# Side-chain swaps in a nanobody against an LLM class flavin-dependent oxidoreductase

The target was an LLM class flavin-dependent oxidoreductase from Mycobacteriales.

Target sequence: MAKTSTGLRFPAKVGVWWNSEPWPIREAQAIAKDIEAMGFGSLFMPEGGGKDALIESAAFLAATDRLVVGTGIANIHFRIPLPAETGARTLAALYLGRFVLGLGVSHAPTWSRCSKVRTASR

Starting nanobody, numbered sequentially along the chain: QVQLVESGGGLVQAGGSLTLSCVASGRTESILGMGWFRQAPGKEREFVAAITWVDGYTNYADSVKGRFTISRDDAKNTVYLQMNSLKPEETAVYYCAALMMIEQGGLSGPKFYWGQGTQVTVSS

The two are predicted to dock like this:
Amino acid sequence: MAKTSTGLRFPAKVGVWWNSEPWPIREAQAIAKDIEAMGFGSLFMPEGGGKDALIESAAFLAATDRLVVGTGIANIHFRIPLPAETGARTLAALYLGRFVLGLGVSHAPTWSRCSKVRTASR
Amino acid sequence: QVQLVESGGGLVQAGGSLTLSCVASGRTESILGMGWFRQAPGKEREFVAAITWVDGYTNYADSVKGRFTISRDDAKNTVYLQMNSLKPEETAVYYCAALMMIEQGGLSGPKFYWGQGTQVTVSS
Repeated sequence: MAKTSTGLRFPAKVGVWWNSEPWPIREAQAIAKDIEAMGFGSLFMPEGGGKDALIESAAFLAATDRLVVGTGIANIHFRIPLPAETGARTLAALYLGRFVLGLGVSHAPTWSRCSKVRTASR
Repeated sequence: QVQLVESGGGLVQAGGSLTLSCVASGRTESILGMGWFRQAPGKEREFVAAITWVDGYTNYADSVKGRFTISRDDAKNTVYLQMNSLKPEETAVYYCAALMMIEQGGLSGPKFYWGQGTQVTVSS
């Protein structure tokens, strides 16, 4: 089976988590290409306020061919629900099977209650 | 500072075998994965095979699956490429590559390093 029950099409089971916020976006895109070239299936990044996680995800998806890109995690306090949902759905439509919206909060006491991975596809 | 040194290239008849090796030196605690690319005359550099460092997951270009095997010795920071049933079209310079997690100026991020390359020539 080429995709999960969420419609995601991971090209490999091993991925990279990387705090990409401090990098200039063009350099981060080149690094995403390198991650894909080595055979990793996914790249997840945090959202601490230094970049918009949805826009950066779009940049990573545009720079790569098969890499699954996701937020691990997008901060629920940075967007009201409608823009978060429509942004994620737009990315999922453009990059079918390649985008994951992970939502949560940054505080340690809340990790056990609310961190969830959400796909942008149906 | 990371250096990659390839060895094992050479001339081989079609259908023959070669083993390439690549040793990483310097700040090697940060290896995420290593692999091999190749570049034939007049062509772009293309992916051949890679292995992730912590879990040993391997990935191969479709053109070499079943004939090439990548492996590692993490104690020696060395990656190997066993190439069997070689074809003349696989004549190329083979480059070792490493993806490293590098800390520079307070930032930690992946960076790609290349070796100098080793020539593989497959005669018909």

All structures and binding outcomes were computational predictions, and none was measured.

## 1. Gly33Val and Tyr57Gln

The Gly33Val/Tyr57Gln variant was predicted to bind less tightly than the starting design, which remained the baseline. In CDR1, Gly33 had grazed target Met38, while Tyr57 in CDR2 had lain against target Ala12, Lys13 and Val14. The variant could not be placed reliably, so crowding by valine and loss of the aromatic ring both remained possible causes.

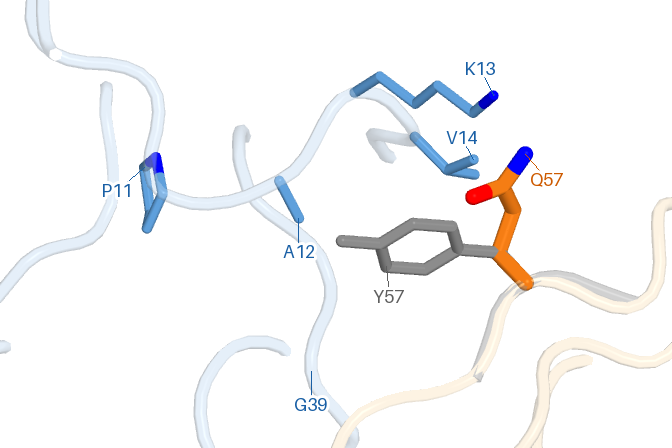
Tyr57Gln overlaid on the earlier pose near target Ala12, Lys13 and Val14, with the old side chain gray, the new one orange and target residues blue. Only one of the repeated predictions is pictured each time, with dashes for its possible hydrogen bonds; the discussion ignores those that don't recur across predictions.

## 2. Pro110Asp

In summary, Pro110Asp was a neutral change in predicted binding and was not kept. Pro110 in CDR3 had rested on target Trp18 and Ile31. In a shifted pose, aspartate met target Val16 and Trp17 and hydrogen-bonded to the Trp17 backbone. Losses elsewhere may have offset this gain, since binder Leu99 left target Ile35 and Met38.

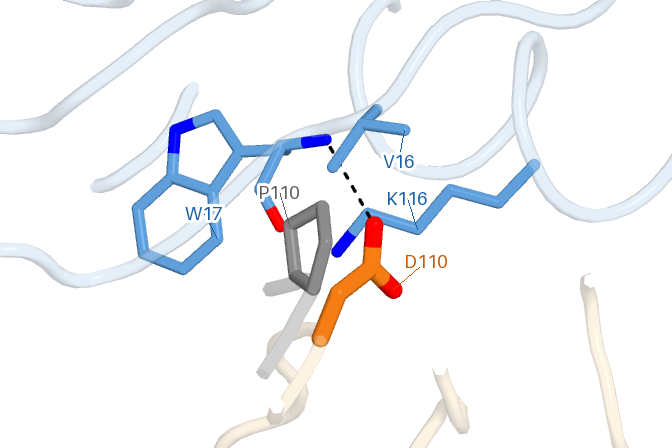
Pro110Asp near target Val16 and Trp17, with the old binder overlaid on the new pose.

## 3. Thr52Ile

There was reason to expect that Thr52Ile strengthened binding, and it entered the baseline. Threonine at this CDR2 position had contacted target Phe40, whereas isoleucine reached both Phe40 and Val14. Binder Pro110 also gained target Ile35. A larger branched side chain without a hydroxyl probably suited these nonpolar neighbours better.

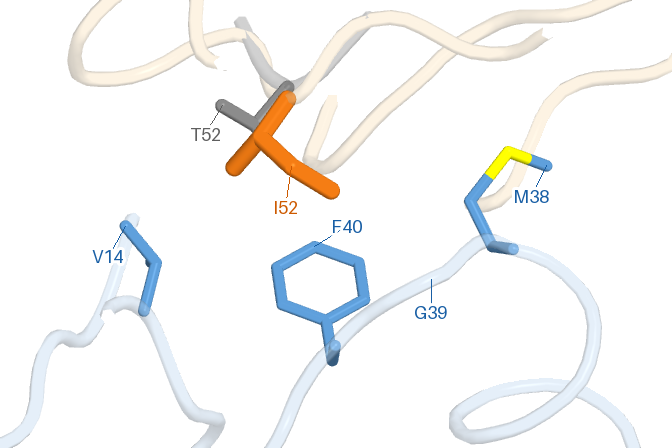
Thr52Ile near target Val14 and Phe40, with the old binder overlaid on the new pose.

## 4. Ala50Leu and Val54Pro

When Ala50Leu and Val54Pro were put into CDR2, predicted affinity fell, and both were dropped. Ala50 had sat against target Met38, and Val54 against target Val14. No dependable pose emerged. Leucine may have been too large for its site, or proline may have distorted the loop.

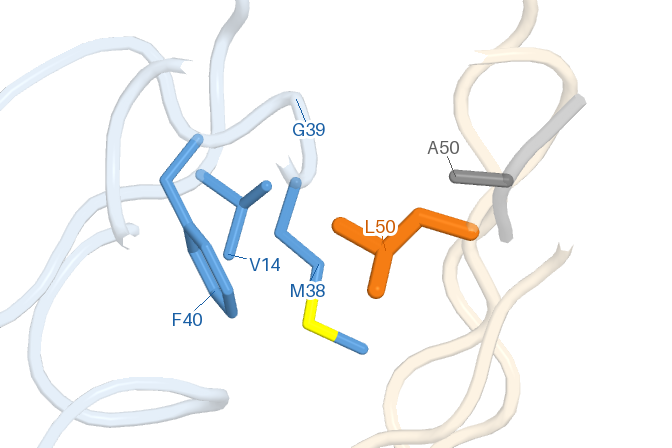
Ala50Leu beside target Met38, Gly39 and Phe40.

## 5. Leu32Phe and Leu99Gly

Relative to the baseline, modelled binding deteriorated sharply with Leu32Phe and Leu99Gly, which were discarded. Leu32 in CDR1 had touched target Phe40, and Leu99 in CDR3 had spanned target Ile35, Met38 and Phe40. Glycine plausibly left a gap over this hydrophobic patch, but the pose was uncertain and neither swap was isolated.

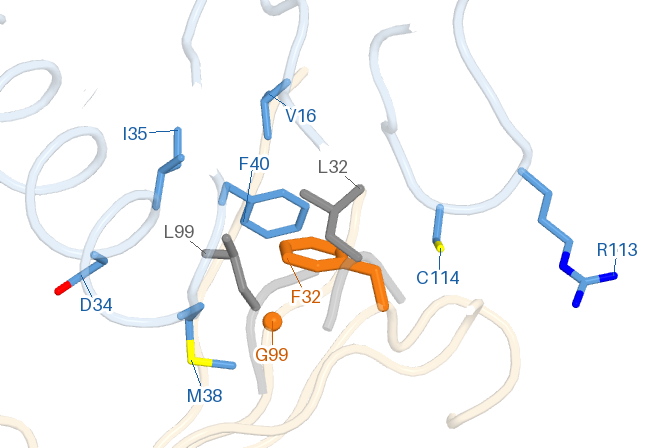
Leu32Phe and Leu99Gly near target Ile35, Met38 and Phe40.

## 6. Leu32Glu and Val54Tyr

The Leu32Glu/Val54Tyr variant was computed to bind less tightly than the baseline and was set aside. The original residues had contacted target Phe40 and Val14. Glu32 instead met target Cys114 and hydrogen-bonded to Ser115, while Tyr54 hydrogen-bonded to target Lys116. These polar interactions apparently did not repay the lost hydrophobic contacts or the lost backbone hydrogen bond from binder Ser108 to target Trp18.

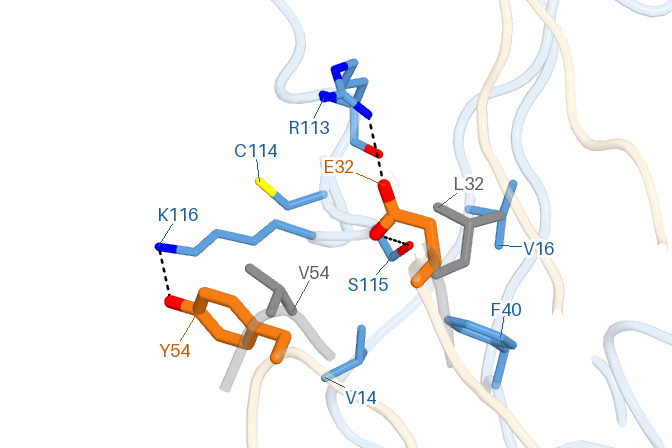
Leu32Glu and Val54Tyr with target Val14, Phe40, Cys114, Ser115 and Lys116.

## 7. Gly33Arg

There was reason to expect much weaker binding from Gly33Arg, so the baseline stood. Gly33 had lain at the edge of contact with target Met38 and Phe40, and the variant yielded no trustworthy pose. A long, charged side chain probably found neither room nor a polar partner there.

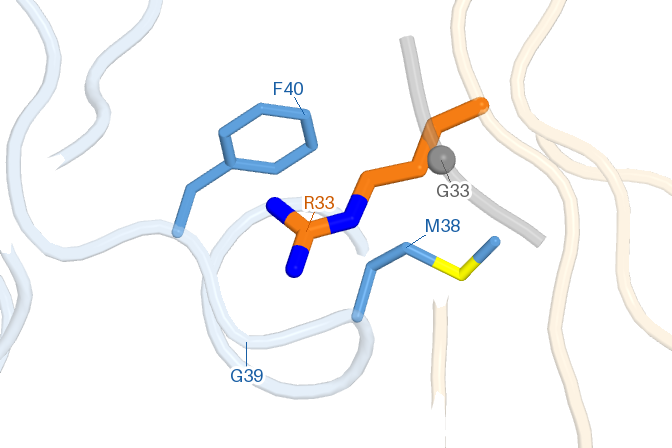
Gly33Arg beside target Met38, Gly39 and Phe40.

## 8. Leu32Phe and Met34Thr

Introducing Leu32Phe and Met34Thr into CDR1 lowered predicted affinity, and neither was retained. Phe32 kept the contact with target Phe40 and added Val117, while binder residue 34 only brushed target Met38 before and after. The pose shifted and binder Leu99 lost target Ile35, which may have outweighed the gains.

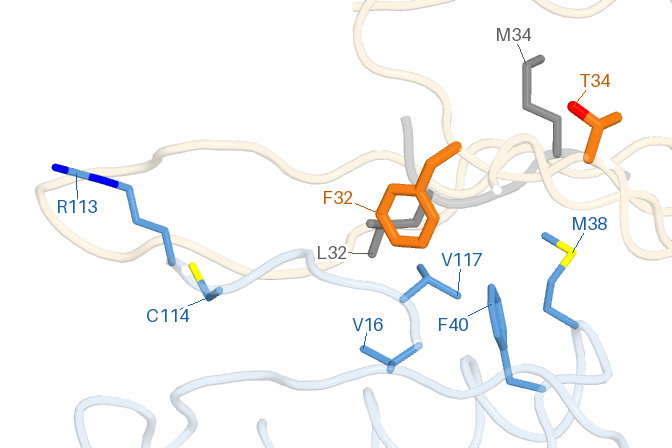
Leu32Phe and Met34Thr near target Met38, Phe40 and Val117.

## 9. Asp55Met and Pro110Phe

Against the baseline, computed binding deteriorated greatly with Asp55Met and Pro110Phe, and the pair was rejected. Asp55 in CDR2 had scarcely reached target Val14, whereas Pro110 had fitted against target Trp18, Ile31 and Ile35. Without a reliable pose, crowding by the phenyl ring could not be distinguished from an effect of losing aspartate.

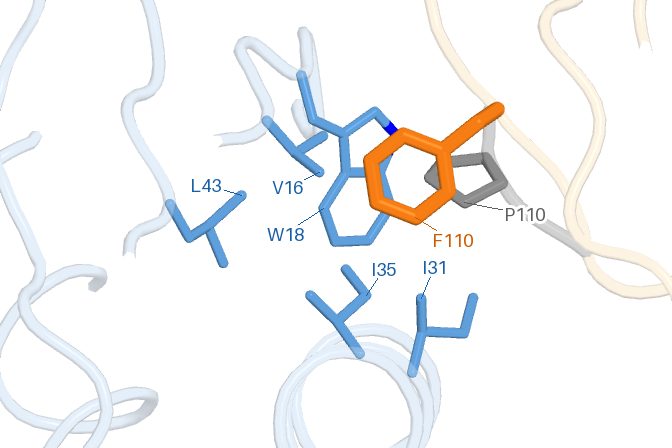
Pro110Phe among target Trp18, Ile31 and Ile35.

## 10. Ser30Ile and Leu107Phe

The Ser30Ile/Leu107Phe variant was predicted to bind more tightly and became the baseline. Residue 30 in CDR1 made no persistent target contact in either form. In CDR3, Phe107 lay against target Pro22 and Trp23, as leucine had. An aromatic face may have matched those rings better, although this round did not separate the swaps. The gain came despite binder Ser108 losing its hydrogen bond to target Trp18, and binder Pro110 leaving target Ile35.

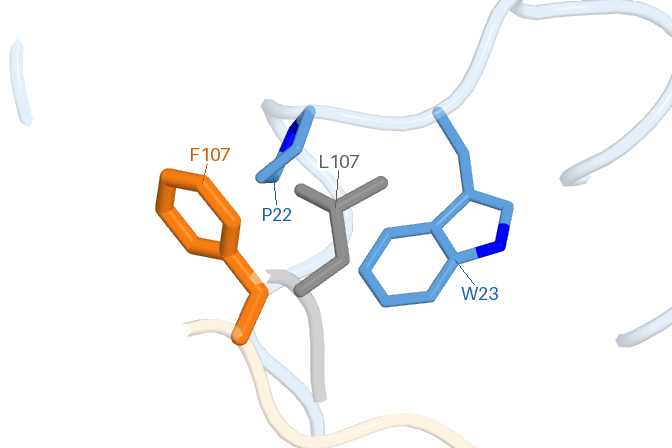
Leu107Phe beside target Pro22 and Trp23.

## 11. Gly33Ala and Pro110Leu

Gly33Ala with Pro110Leu was expected to weaken binding, and the baseline was unchanged. Ala33 pressed on target Met38 and Phe40, which glycine had only skimmed, and Leu110 kept target Trp18 while exchanging Ile31 for Val16. The pose moved, taking binder Leu32 off target Phe40 and binder Leu99 off target Ile35 and Met38. Even a methyl group at position 33 may have displaced its neighbours.

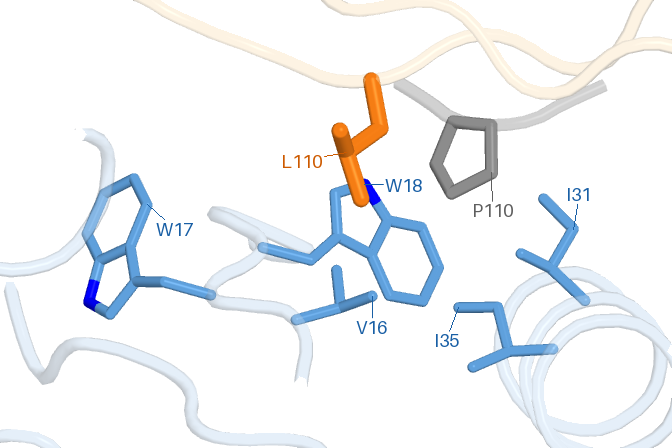
Pro110Leu near target Val16, Trp18 and Ile31.

## 12. Met34Leu and Pro110Glu

With Met34Leu and Pro110Glu in the binder, predicted affinity fell, and both were dropped. Binder residue 34 remained marginal to target Met38. Glu110 gave up target Trp18 and Ile31 for Trp17, hydrogen-bonding to its backbone. In the altered pose, binder Leu99 lost target Ile35 and Met38, and binder Phe107 lost target Pro22, perhaps costing more than the new contacts supplied.

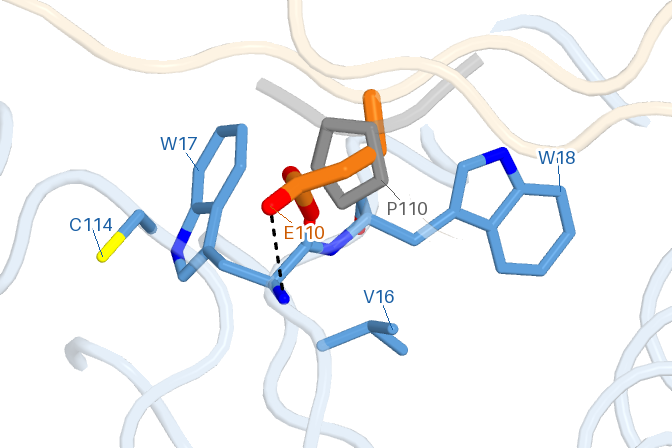
Pro110Glu near target Trp17 and Trp18, with the old binder overlaid on the new pose.

## 13. Gly33Asn and Phe107Asp

Gly33Asn with Phe107Asp amounted to a large predicted setback and was discarded. Gly33 had bordered target Met38 and Phe40, and Phe107 had covered target Pro22 and Trp23. No convincing pose was found. Both swaps introduced polar groups beside largely nonpolar surfaces, so either could have been responsible.

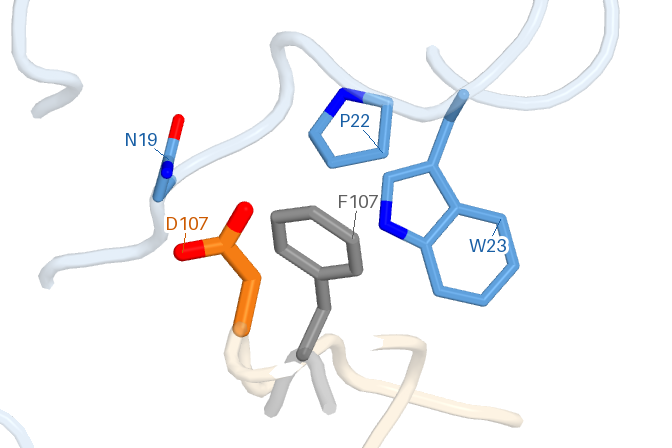
Phe107Asp near target Asn19, Pro22 and Trp23.

## 14. Ala98Gly and Leu99Arg

When Ala98Gly and Leu99Arg were placed in CDR3, modelled affinity fell steeply, and the baseline stood. Ala98 had had only glancing contact with target Met38, while Leu99 had engaged target Ile35, Met38 and Phe40. The variant's placement was unresolved. Burying a charge in that patch was a plausible penalty, though glycine might also have loosened the loop.

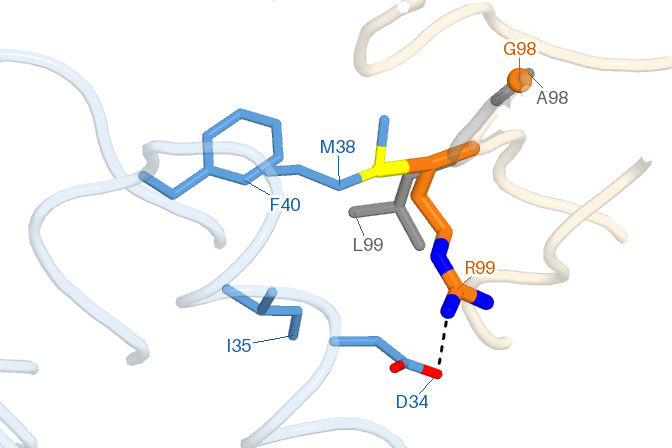
Ala98Gly and Leu99Arg near target Asp34, Ile35, Met38 and Phe40.

## 15. Gly109Asn and Pro110Leu

Relative to the baseline, predicted binding improved with Gly109Asn and Pro110Leu, and both were carried forward. Gly109 in CDR3 had lightly touched target Trp18 and Trp23, whereas asparagine lay against target Asn19 and hydrogen-bonded to its backbone. Leu110 left target Ile31 and extended along the strand from Val16 to Trp18. The pose shifted, bringing framework Phe37 onto target Asp34 and Met38, and framework Arg45 into a salt bridge with that aspartate. Binder Leu99 lost target Ile35 and Met38, and binder Phe107 lost target Pro22.

Pro110Leu had fared worse on the same baseline in round 11. Its partner swap therefore mattered: Asn109 may have helped, Ala33 may have hindered, or both.

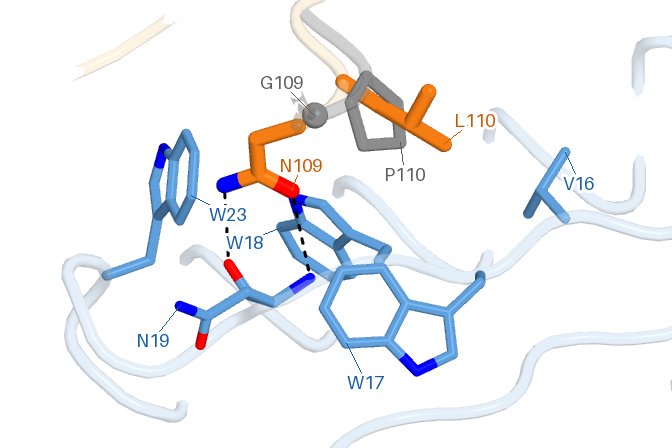
Gly109Asn and Pro110Leu along target Val16 to Asn19, with the old binder overlaid on the new pose.

## 16. Met34Thr and Asp55Leu

The Met34Thr/Asp55Leu variant was predicted to bind far less tightly than the baseline and was rejected. Binder residue 34 still only grazed target Met38. Leu55 made fuller contact with target Val14 than aspartate had, while binder Val54 lost it. This small exchange did not explain so large a decline.

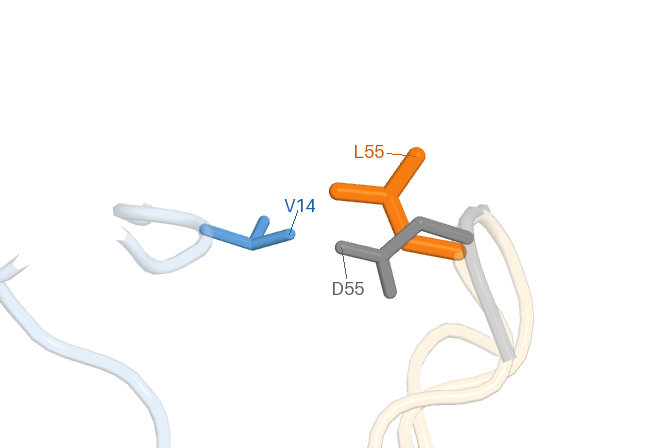
Asp55Leu beside target Val14.

## 17. Met34Thr and Gln104Ile

In sum, Met34Thr with Gln104Ile was predicted to be about neutral and was not adopted. Binder residue 34 stayed peripheral to target Met38, and residue 104 in CDR3 had no lasting target contact before or after. Binder Leu110 gained a backbone hydrogen bond to target Trp18. Tolerance of Met34Thr here suggested that Asp55Leu had driven the decline in round 16.

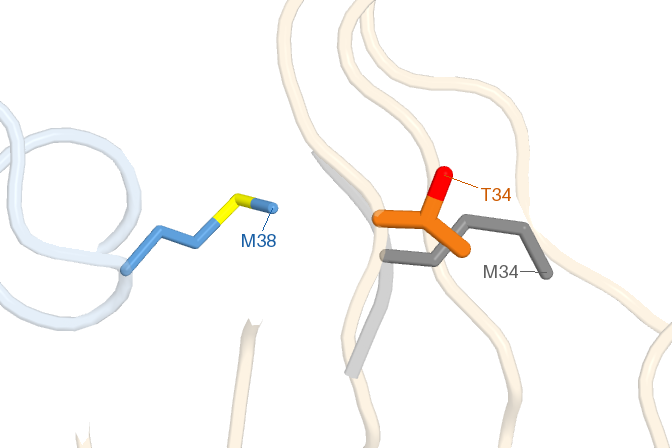
Met34Thr beside target Met38.

## The best design and what the predictions favored

The best design arose in round 15 and carried Ser30Ile, Thr52Ile, Leu107Phe, Gly109Asn and Pro110Leu. It was predicted to bind far better than the starting nanobody, with moderate confidence in its modelled interface.

Final sequence: QVQLVESGGGLVQAGGSLTLSCVASGRTEIILGMGWFRQAPGKEREFVAAIIWVDGYTNYADSVKGRFTISRDDAKNTVYLQMNSLKPEETAVYYCAALMMIEQGGFSNLKFYWGQGTQVTVSS

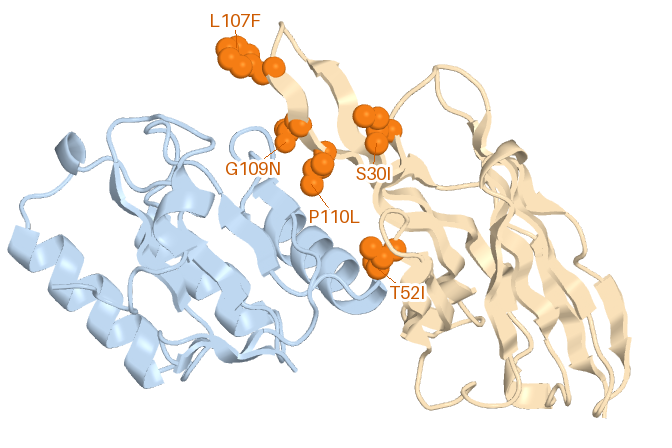
The whole final complex, with the target pale blue, the binder pale orange and side chains differing from the start as orange spheres.

The predictions favored nonpolar cover for target Val14, Met38 and Phe40, supplied by binder Leu32, Ala50, Ile52, Val54 and Leu99. Of the retained swaps, only Thr52Ile was shown to help on its own. Binder Phe37, Phe47 and Phe112 lined the target helix from Ile31 to Met38, and binder Arg45 paired with its Asp34. In CDR3, the favored residues were an aromatic at 107, introduced alongside Ile30, and the combination of hydrogen-bonding Asn109 and aliphatic Leu110 along target Val16 to Asn19.

The predictions argued against enlarging binder Gly33, placing charge at 32, 99 or 107, stripping the side chain from Leu99, or making Asp55 hydrophobic, although all of this evidence except Gly33Arg came from paired swaps. Acidic residues at 110 brought no predicted benefit, and new hydrogen bonds had to be weighed against the nonpolar contacts lost with them.